# Recognition of ribose-5-phosphate isomerase A by a helical minibinder

On bacterial ribose-5-phosphate isomerase A, the binder covered a strand and loop near the C-terminus, together with neighbouring loops and the end of an early helix. This surface combined hydrophobic side chains, exposed backbone and several acidic groups. All structures and outcomes described here were computed, and none was measured.

Target sequence: MPEPDLVAQKRAAARAAVAYVEMGMVVGLGSGSTAEIAFALLAERIAEGLNITGVPSSNRTAKIAASLGIPLLEHPGEATHADLYIDGADEATENLCLIKGGGGALTREKIIASISETVIIIADSSKLKDKLGAFPLAVEVLPYGWRAAADAISELGAAQVVQRSADKNGAPYITDNGNYILDCHFGVIDEPAGLSRELNSIPAVVENGIFEAHCDLLLIGRADGGVDEYIDHLGRVSK

Starting binder, 81 residues: SLEVPGYGEPVDVMDREIKKRLGLTDEDPEEIAETRPRMIKELLRRNAEVRRRGGATEEEAREAFERIIEKVIEEVERERQ

In silico complex, binder last:
């Protein structure tokens, strides 16, 4: 039996998302392998005359986008608006709740999502879940106070809280913002919005990987080459 | 009028209704491929507006879905001419 071709599923979702990009848009550019497939497709359209301006969600994304010839906003950290944001997720539910942060870019990703008119999330079928929590929840913390934050997160119910390592030498991973990541194992997260609020009340916590009110359209690539669409049609206010 | 269930399902329900009113079946893939992206684009435009105002009632959503269905049908019929 051949293994599932998750790259083909990612590509199908990415192709569907890039079709929503229009001339003159300011486009938020996600981070990770699925987002990078979308960049390659977007670069093809740019080579054919599409004119857009990218807002990168990470330093890595900025480098990749520039290498592909995607024009970037001159001062991306000062952006207050994007027309469309395309990104991946580590987990997603049918009601558009996500876990992000496996790549460490969650804070800038959440900032760009918050200023974007439309947020499209793309993923292969393995990312769709009934409930969040199988993937560890990334929490960005200031280096000052990180151990106290880890203790507070454990008291919220995380069975394990792991400081992310940058390399084999055990040095801590450092985000583009100069902060640490704690990978938190909560198991099944029944109330994502509530947990997200409790995490953000911890003084050293900058942001967390729960995106409960940020996705407008979730595109899931199928094994047959098609794409499933999940959309927020009620515009529910969940802050 | 349409029921407004949770996420995901309205896309399929609305797409089927549009195709029904246009006289299309799942066997008409060229035109089937056109209706769904049009409808989704209109839903995304509406969602951005609804989010800015803090939400919508189920009645408001139902009314908007009917208008979106009609708009997509008009666009398809105009292009058939």
């Amino acid at each position: 039996m051949p293994e599932p071709d998750l790259v083909a599923q990612k590509r199908a979702a990415a192709r569907a998302a890039v079709a929503y990009v229009e001339m003159g848009m300011v486009v938020g550019l996600g981070s990770g392998s699925t987002a990078e497939i979308a960049f390659a497709l977007l670069a093809e359209r740019i080579a054919e005359g599409l004119n857009i301006t990218g807002v990168p969600s990470s330093n890595r994304t900025a480098k990749i986008a520039a290498s592909l010839g995607i024009p970037l906003l001159e001062h991306p950290g000062e952006a207050t608006h994007a027309d469309l944001y395309i990104d991946g997720a580590d987990e997603a539910t049918e009601n558009l709740c996500l876990i992000k942060g496996g790549g460490g870019a969650l804070t800038r990703e959440k900032i760009i999502a918050s200023i974007s008119e439309t947020v499209i999330i793309i993923a292969d079928s393995s990312k769709l879940k009934d409930k969040l929590g199988a993937f560890p929840l990334a929490v960005e913390v200031l280096p000052y106070g990180w151990r106290a934050a880890a203790d507070a997160i454990s008291e919220l119910g995380a069975a394990q809280v792991v400081q992310r390592s940058a390399d084999k030498n055990g040095a801590p991973y450092i985000t583009d913002n100069g902060n640490y990541i704690l990978d938190c194992h909560f198991g099944v997260i029944d109330e994502p919005a509530g947990l997200s609020r409790e995490l953000n009340s911890i003084p050293a916590v900058v942001e967390n990987g729960i995106f409960e009110a940020h996705c407008d359209l979730l595109l899931i690539g199928r094994a047959d080459g098609g794409v499933d669409e999940y959309i927020d049609h009620l515009g529910r206010v969940s802050k | 009028s349409l029921e407004v269930p949770g996420y995901g399902e309205p896309v399929d329900v609305m797409d089927r209704e549009i195709k029904k009113r246009l006289g299309l079946t799942d066997e008409d893939p060229e035109e089937i491929a056109e209706t769904r992206p049009r409808m989704i684009k209109e839903l995304l435009r509406r969602n951005a507006e609804v989010r800015r105002r803090g939400g919508a009632t189920e009645e408001e959503a139902r009314e908007a879905f009917e208008r979106i269905i009609e708009k997509v049908i008009e666009e398809v019929e105009r292009e058939r001419q």

Helix 2 of the binder laid Ile40, Leu43 and Leu44 across a patch that included target Tyr20, Leu217 and Ile231, while its basic residues paired with nearby carboxylates. The binder's N-terminal loop and helix 1 met the target loop around His233.

## The N-terminal loop

The sequence containing p.Gly6Ser was predicted to bind about as tightly as the starting design, which was retained. Both residues made a backbone hydrogen bond to target His233, an interaction that needs no particular side chain. Elsewhere, binder Asp12 approached the like-charged target Glu229, and binder Leu44 lost contact with target Tyr20, without evident net cost.

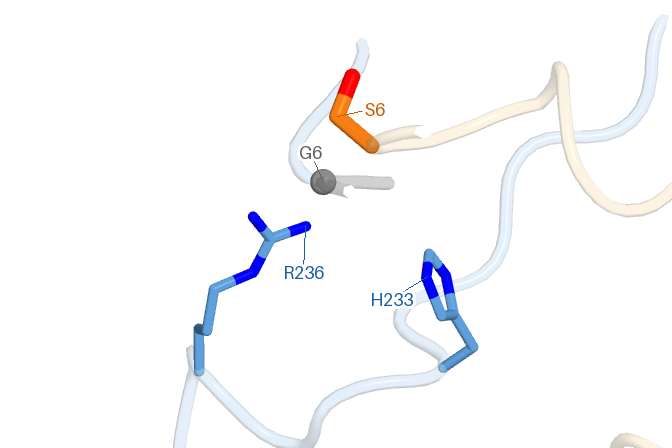
The p.Gly6Ser site, with the old residue in gray, the new one in orange, and target His233 and Arg236 in blue. In every panel, a dashed line is a polar contact in that particular model; the discussion ignores those that don't recur across predictions.

When p.Val4Leu was assessed, the modelled binder performed much like the starting design, and valine stayed. Val4 had rested against target Leu234, whereas the longer leucine found no stable partner. Binder Glu58 gained contact with Leu234, perhaps offsetting the loss.

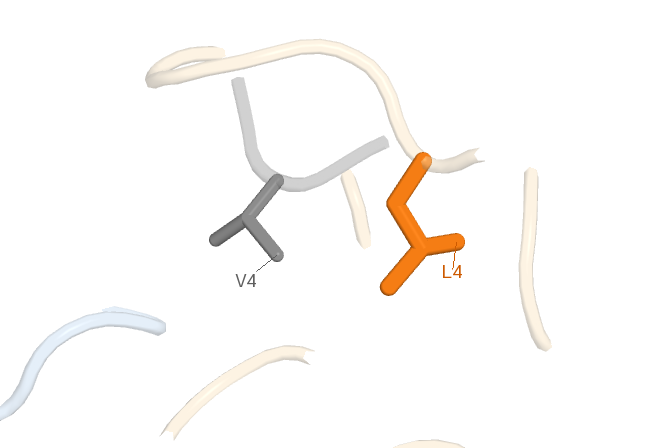
The p.Val4Leu site, with the old binder overlaid on the new pose and no target residue near enough to draw.

## The helices and the target's loops

With p.Ala48Tyr in place, the binder was predicted to underperform the starting design. The helix 2 alanine had lain against target Glu117; tyrosine made no lasting contact, and the binder adopted a different pose. The ring may have been too large for the original arrangement, and it was not kept.

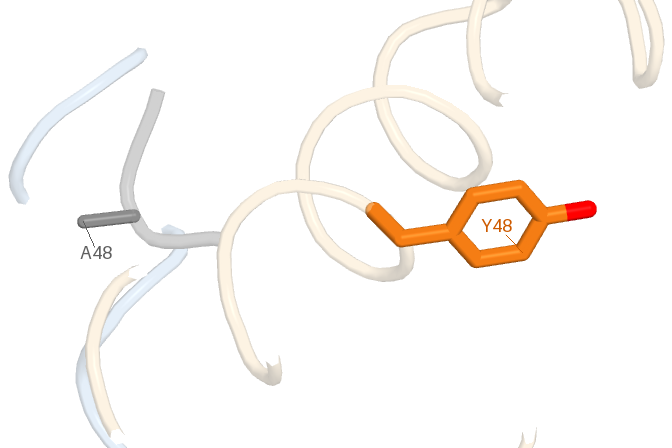
The p.Ala48Tyr site, with the old binder overlaid on the new pose and no target residue within drawing range.

The p.Tyr7Pro variant, modelled with the target, appeared to be a stronger binder and became the best design so far. In helix 1, tyrosine had packed against target Asn95, Leu96, Asp232 and Arg236, while proline only grazed Glu94, Asn95, Ile231 and Asp232. These lighter contacts did not explain the gain. Proline restricts the backbone and often suits the start of a helix, so it may have helped to organize this segment.

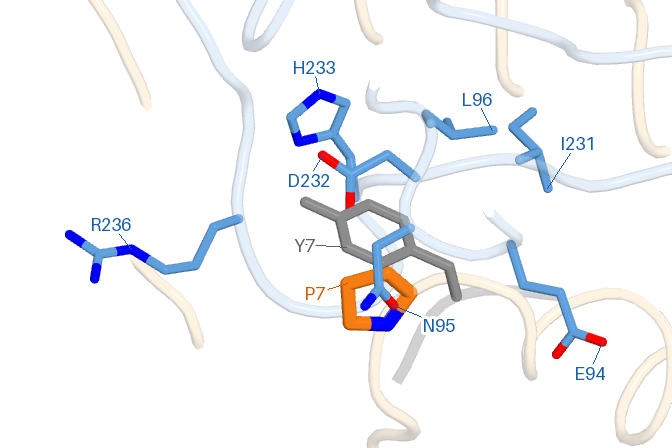
The p.Tyr7Pro site among target Glu94, Asn95, Leu96, Ile231, Asp232, His233 and Arg236.

In the model, p.Ala61Val made the binder less adherent than the best design so far and was set aside. The helix 3 alanine had brushed target His233 and Leu234. Valine pressed against Leu234, but binder Leu44 lost target Tyr20, suggesting that added bulk here disturbed packing elsewhere. Valine's lower helix propensity may also have mattered.

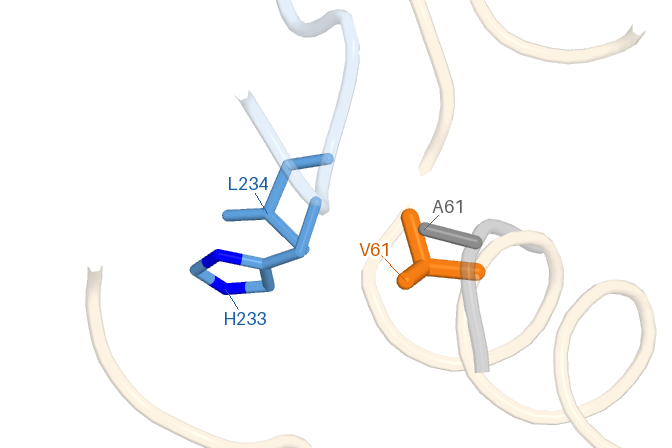
The p.Ala61Val site beside target His233 and Leu234, with the old binder overlaid on the new pose.

Given p.Arg52Asp, the binder was expected to bind worse, and arginine was retained. This helix 2 residue had formed a salt bridge with target Glu117. Aspartate, shorter and of the same charge as glutamate, held no target contact, and loss of the ion pair probably accounted for the decline.

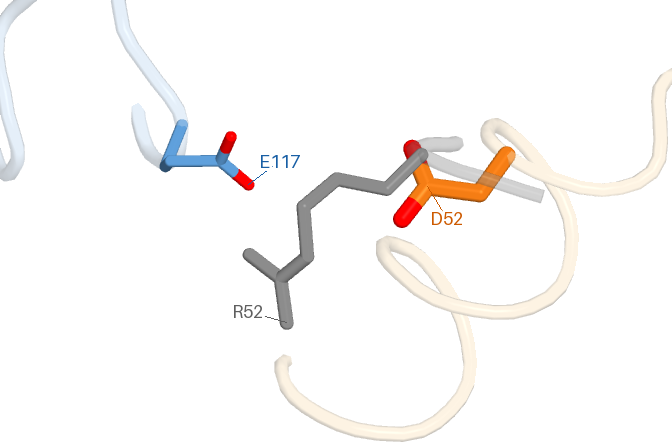
The p.Arg52Asp site with target Glu117.

## Helix 2 beside target Tyr20

The sequence containing p.Pro37Lys was predicted to bind more tightly and became the best design so far, with Pro7 carried along. Pro37 had scarcely reached target Tyr20, whereas lysine packed against it. Lysine's methylene chain can lie along an aromatic ring, and removing proline may also have favored a regular helix.

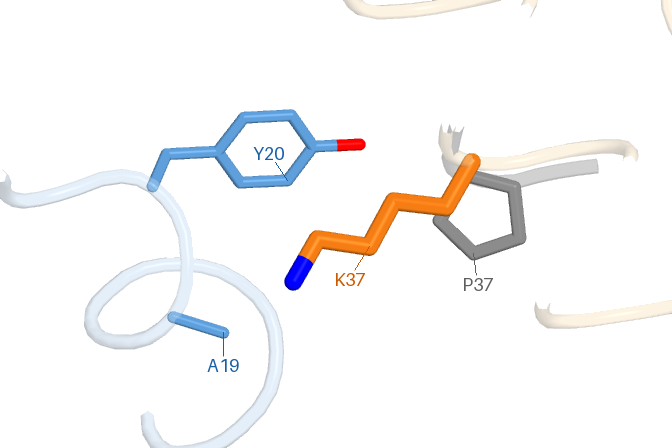
The p.Pro37Lys site beside target Ala19 and Tyr20.

## The N-terminal segment along target Ile231 and His233

On assessment, the reversion p.Pro7Tyr fell below the best design so far in predicted binding, so proline remained. In this background Pro7 had contacted target Asn95 and shared a backbone-to-backbone hydrogen bond with Ile231. Tyrosine contacted Asn95 and Asp232 but lacked that bond. Binder Pro10, Val11 and Leu43 each lost a contact, and gains elsewhere, including hydrogen bonds from binder Lys37 and Arg46, apparently did not compensate. Proline was thus preferred in both backgrounds.

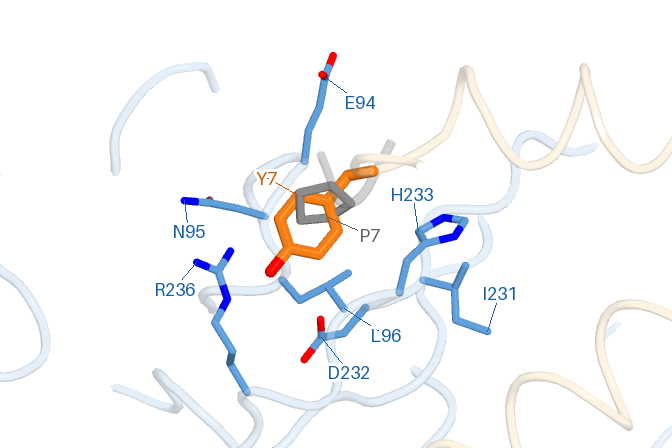
The p.Pro7Tyr site among target Glu94, Asn95, Leu96, Ile231, Asp232, His233 and Arg236.

With p.Pro5Tyr in the N-terminal loop, the modelled binder underperformed, and the substitution was dropped. Tyrosine preserved the backbone hydrogen bond to target His233 but lost proline's packing against it. Binder Leu43 also parted from His233, and Val11 from target Glu229, so the large ring may have unsettled neighbouring contacts.

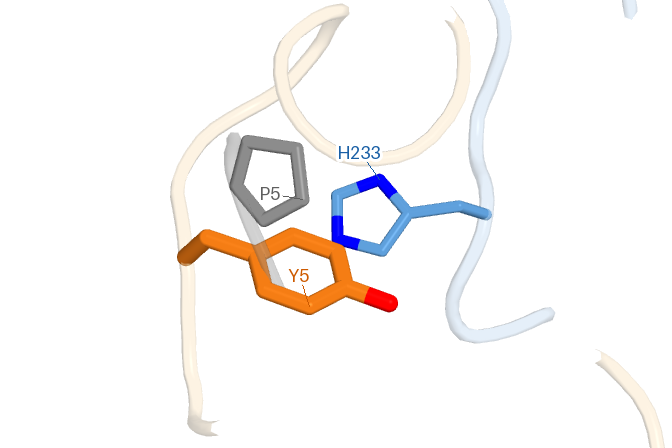
The p.Pro5Tyr site with target His233.

Modelled in the complex, the p.Pro10Val variant seemed a stronger binder and became the best design so far, retaining Pro7 and Lys37. Proline had touched target Ile231 and His233, while valine touched only Ile231, so no added contact explained the result. Valine may have fitted the aliphatic isoleucine better, or steadied helix 1 by restoring a backbone amide hydrogen.

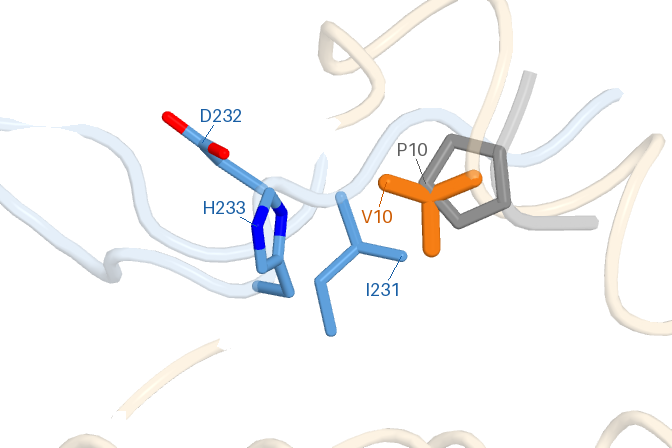
The p.Pro10Val site beside target Ile231, Asp232 and His233.

The substitution p.Pro5Gly left the binder about as adherent in the prediction and was not adopted. By now Pro5 only skimmed target His233, as did glycine, suggesting that the proline ring contributed little. Binder Lys37 lost its packing against target Tyr20 without a clear penalty.

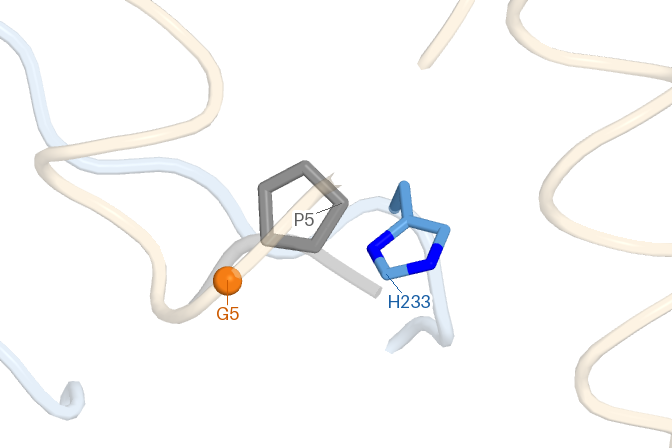
The p.Pro5Gly site with target His233.

## The acidic rim and the binder's loops

Once given p.Arg36Asp, the binder was expected to bind worse than the best design so far, which kept arginine. Arg36, in helix 2, had paired with target Glu229; aspartate had no stable partner and could be repelled by that carboxylate. Binder Leu43, Asn47 and Ala61 also lost contacts along the target's C-terminal loop, and new hydrogen bonds from binder Pro7 and Lys37 seemed insufficient compensation.

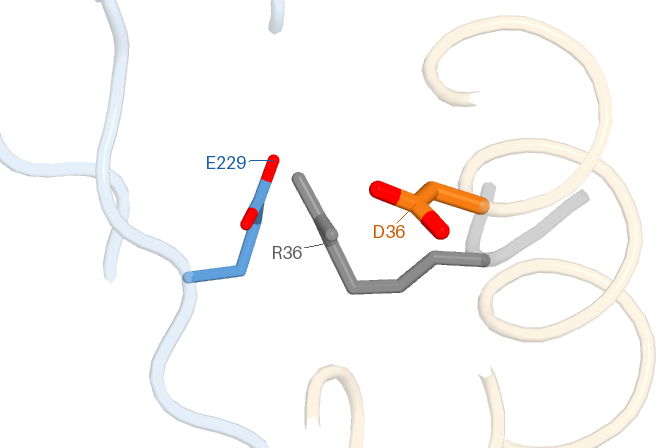
The p.Arg36Asp site with target Glu229.

Assessment of p.Gly54Leu predicted poorer binding, and glycine stayed. Neither residue maintained contact with the target, so the contacts offered no explanation. This binder loop may need a backbone conformation that glycine adopts more easily.

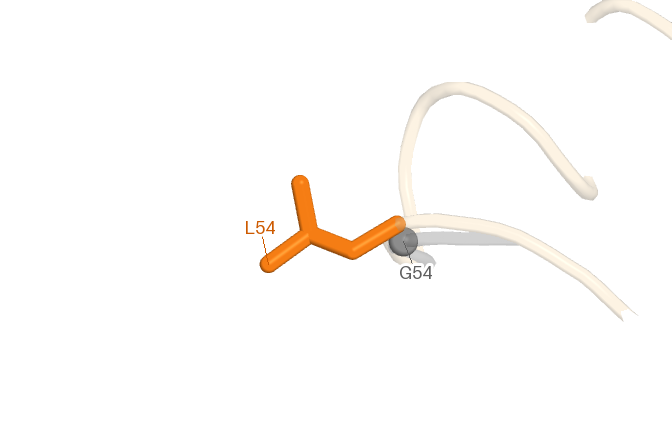
The p.Gly54Leu site, with no target residue close enough to draw.

With p.Pro5Val in place, the binder roughly matched the best design so far in computed binding, and proline was kept. Valine gave up the faint contact with target His233, while binder Pro7 gained packing against Ile231. Position 5 therefore seemed tolerant of modest side chains, although the bulkier tyrosine had been tested in an earlier background.

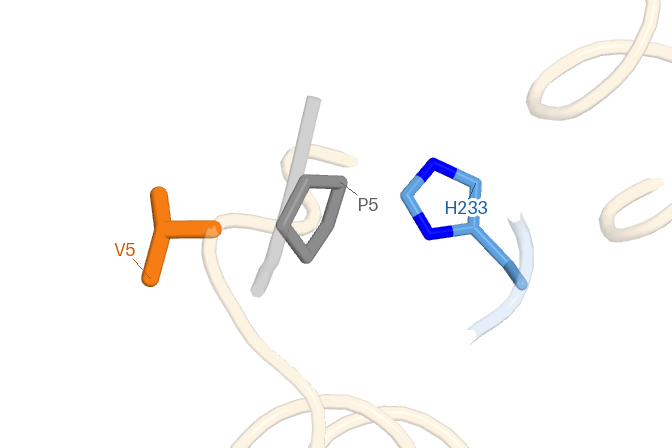
The p.Pro5Val site with target His233.

The modelled p.Ala48Lys variant appeared to be a weaker binder and was not retained. Alanine had only lightly met target Glu117, whereas lysine packed against it and formed a salt bridge. However, binder Arg52 lost its own bridge to Glu117, Leu44 lost target Tyr20, and Phe65 lost target His233, despite gains at binder Pro7 and Lys37. Together with the tyrosine variant, this suggested that a large residue at position 48 disrupted the surrounding fit, even when its charge was complementary.

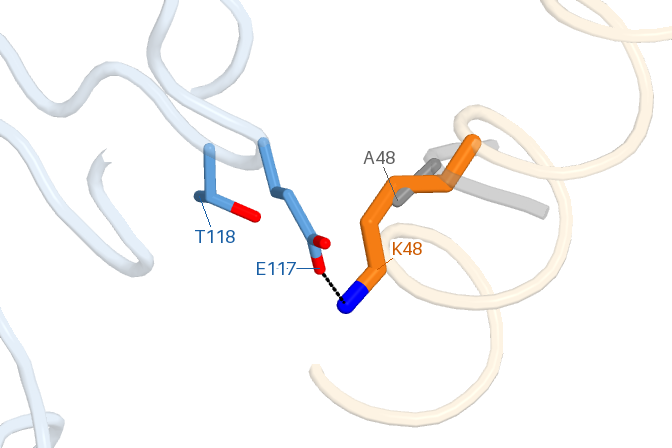
The p.Ala48Lys site beside target Glu117 and Thr118.

## The interface as a whole

The best design overall carried p.Tyr7Pro, p.Pro10Val and p.Pro37Lys. It was predicted to bind far better than the starting design, and its interface was modelled with confidence.

Final binder: SLEVPGPGEVVDVMDREIKKRLGLTDEDPEEIAETRKRMIKELLRRNAEVRRRGGATEEEAREAFERIIEKVIEEVERERQ

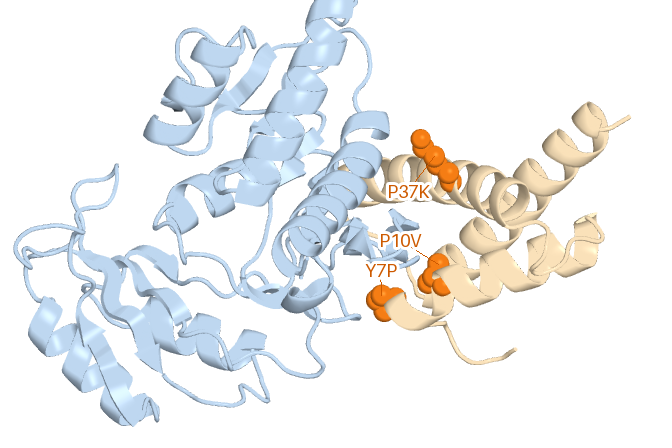
The final complex, with the target pale blue, the binder pale orange, and the side chains from p.Tyr7Pro, p.Pro10Val and p.Pro37Lys as orange spheres.

The predictions favored a hydrophobic centre bordered by positive charge. Binder Ile40, Leu43 and Leu44 covered the patch around target Tyr20, Leu217 and Ile231, Phe65 met target His233, and Asn47 bonded to the backbone of target Asp232, although none of these was varied. Binder Arg36, Lys41, Arg51 and Arg52 paired with target Glu229, Glu22, Asp216 and Glu117, respectively.

Around that centre, the models preferred proline at binder position 7 beside target Asn95, a compact aliphatic valine at 10 against Ile231, and lysine's long chain at 37 against Tyr20. Binder positions 4 to 6 accepted modest changes without benefit. The predictions argued against aspartate at 36 or 52, tyrosine at 5 or 7, and larger side chains in place of Ala48, Gly54 or Ala61.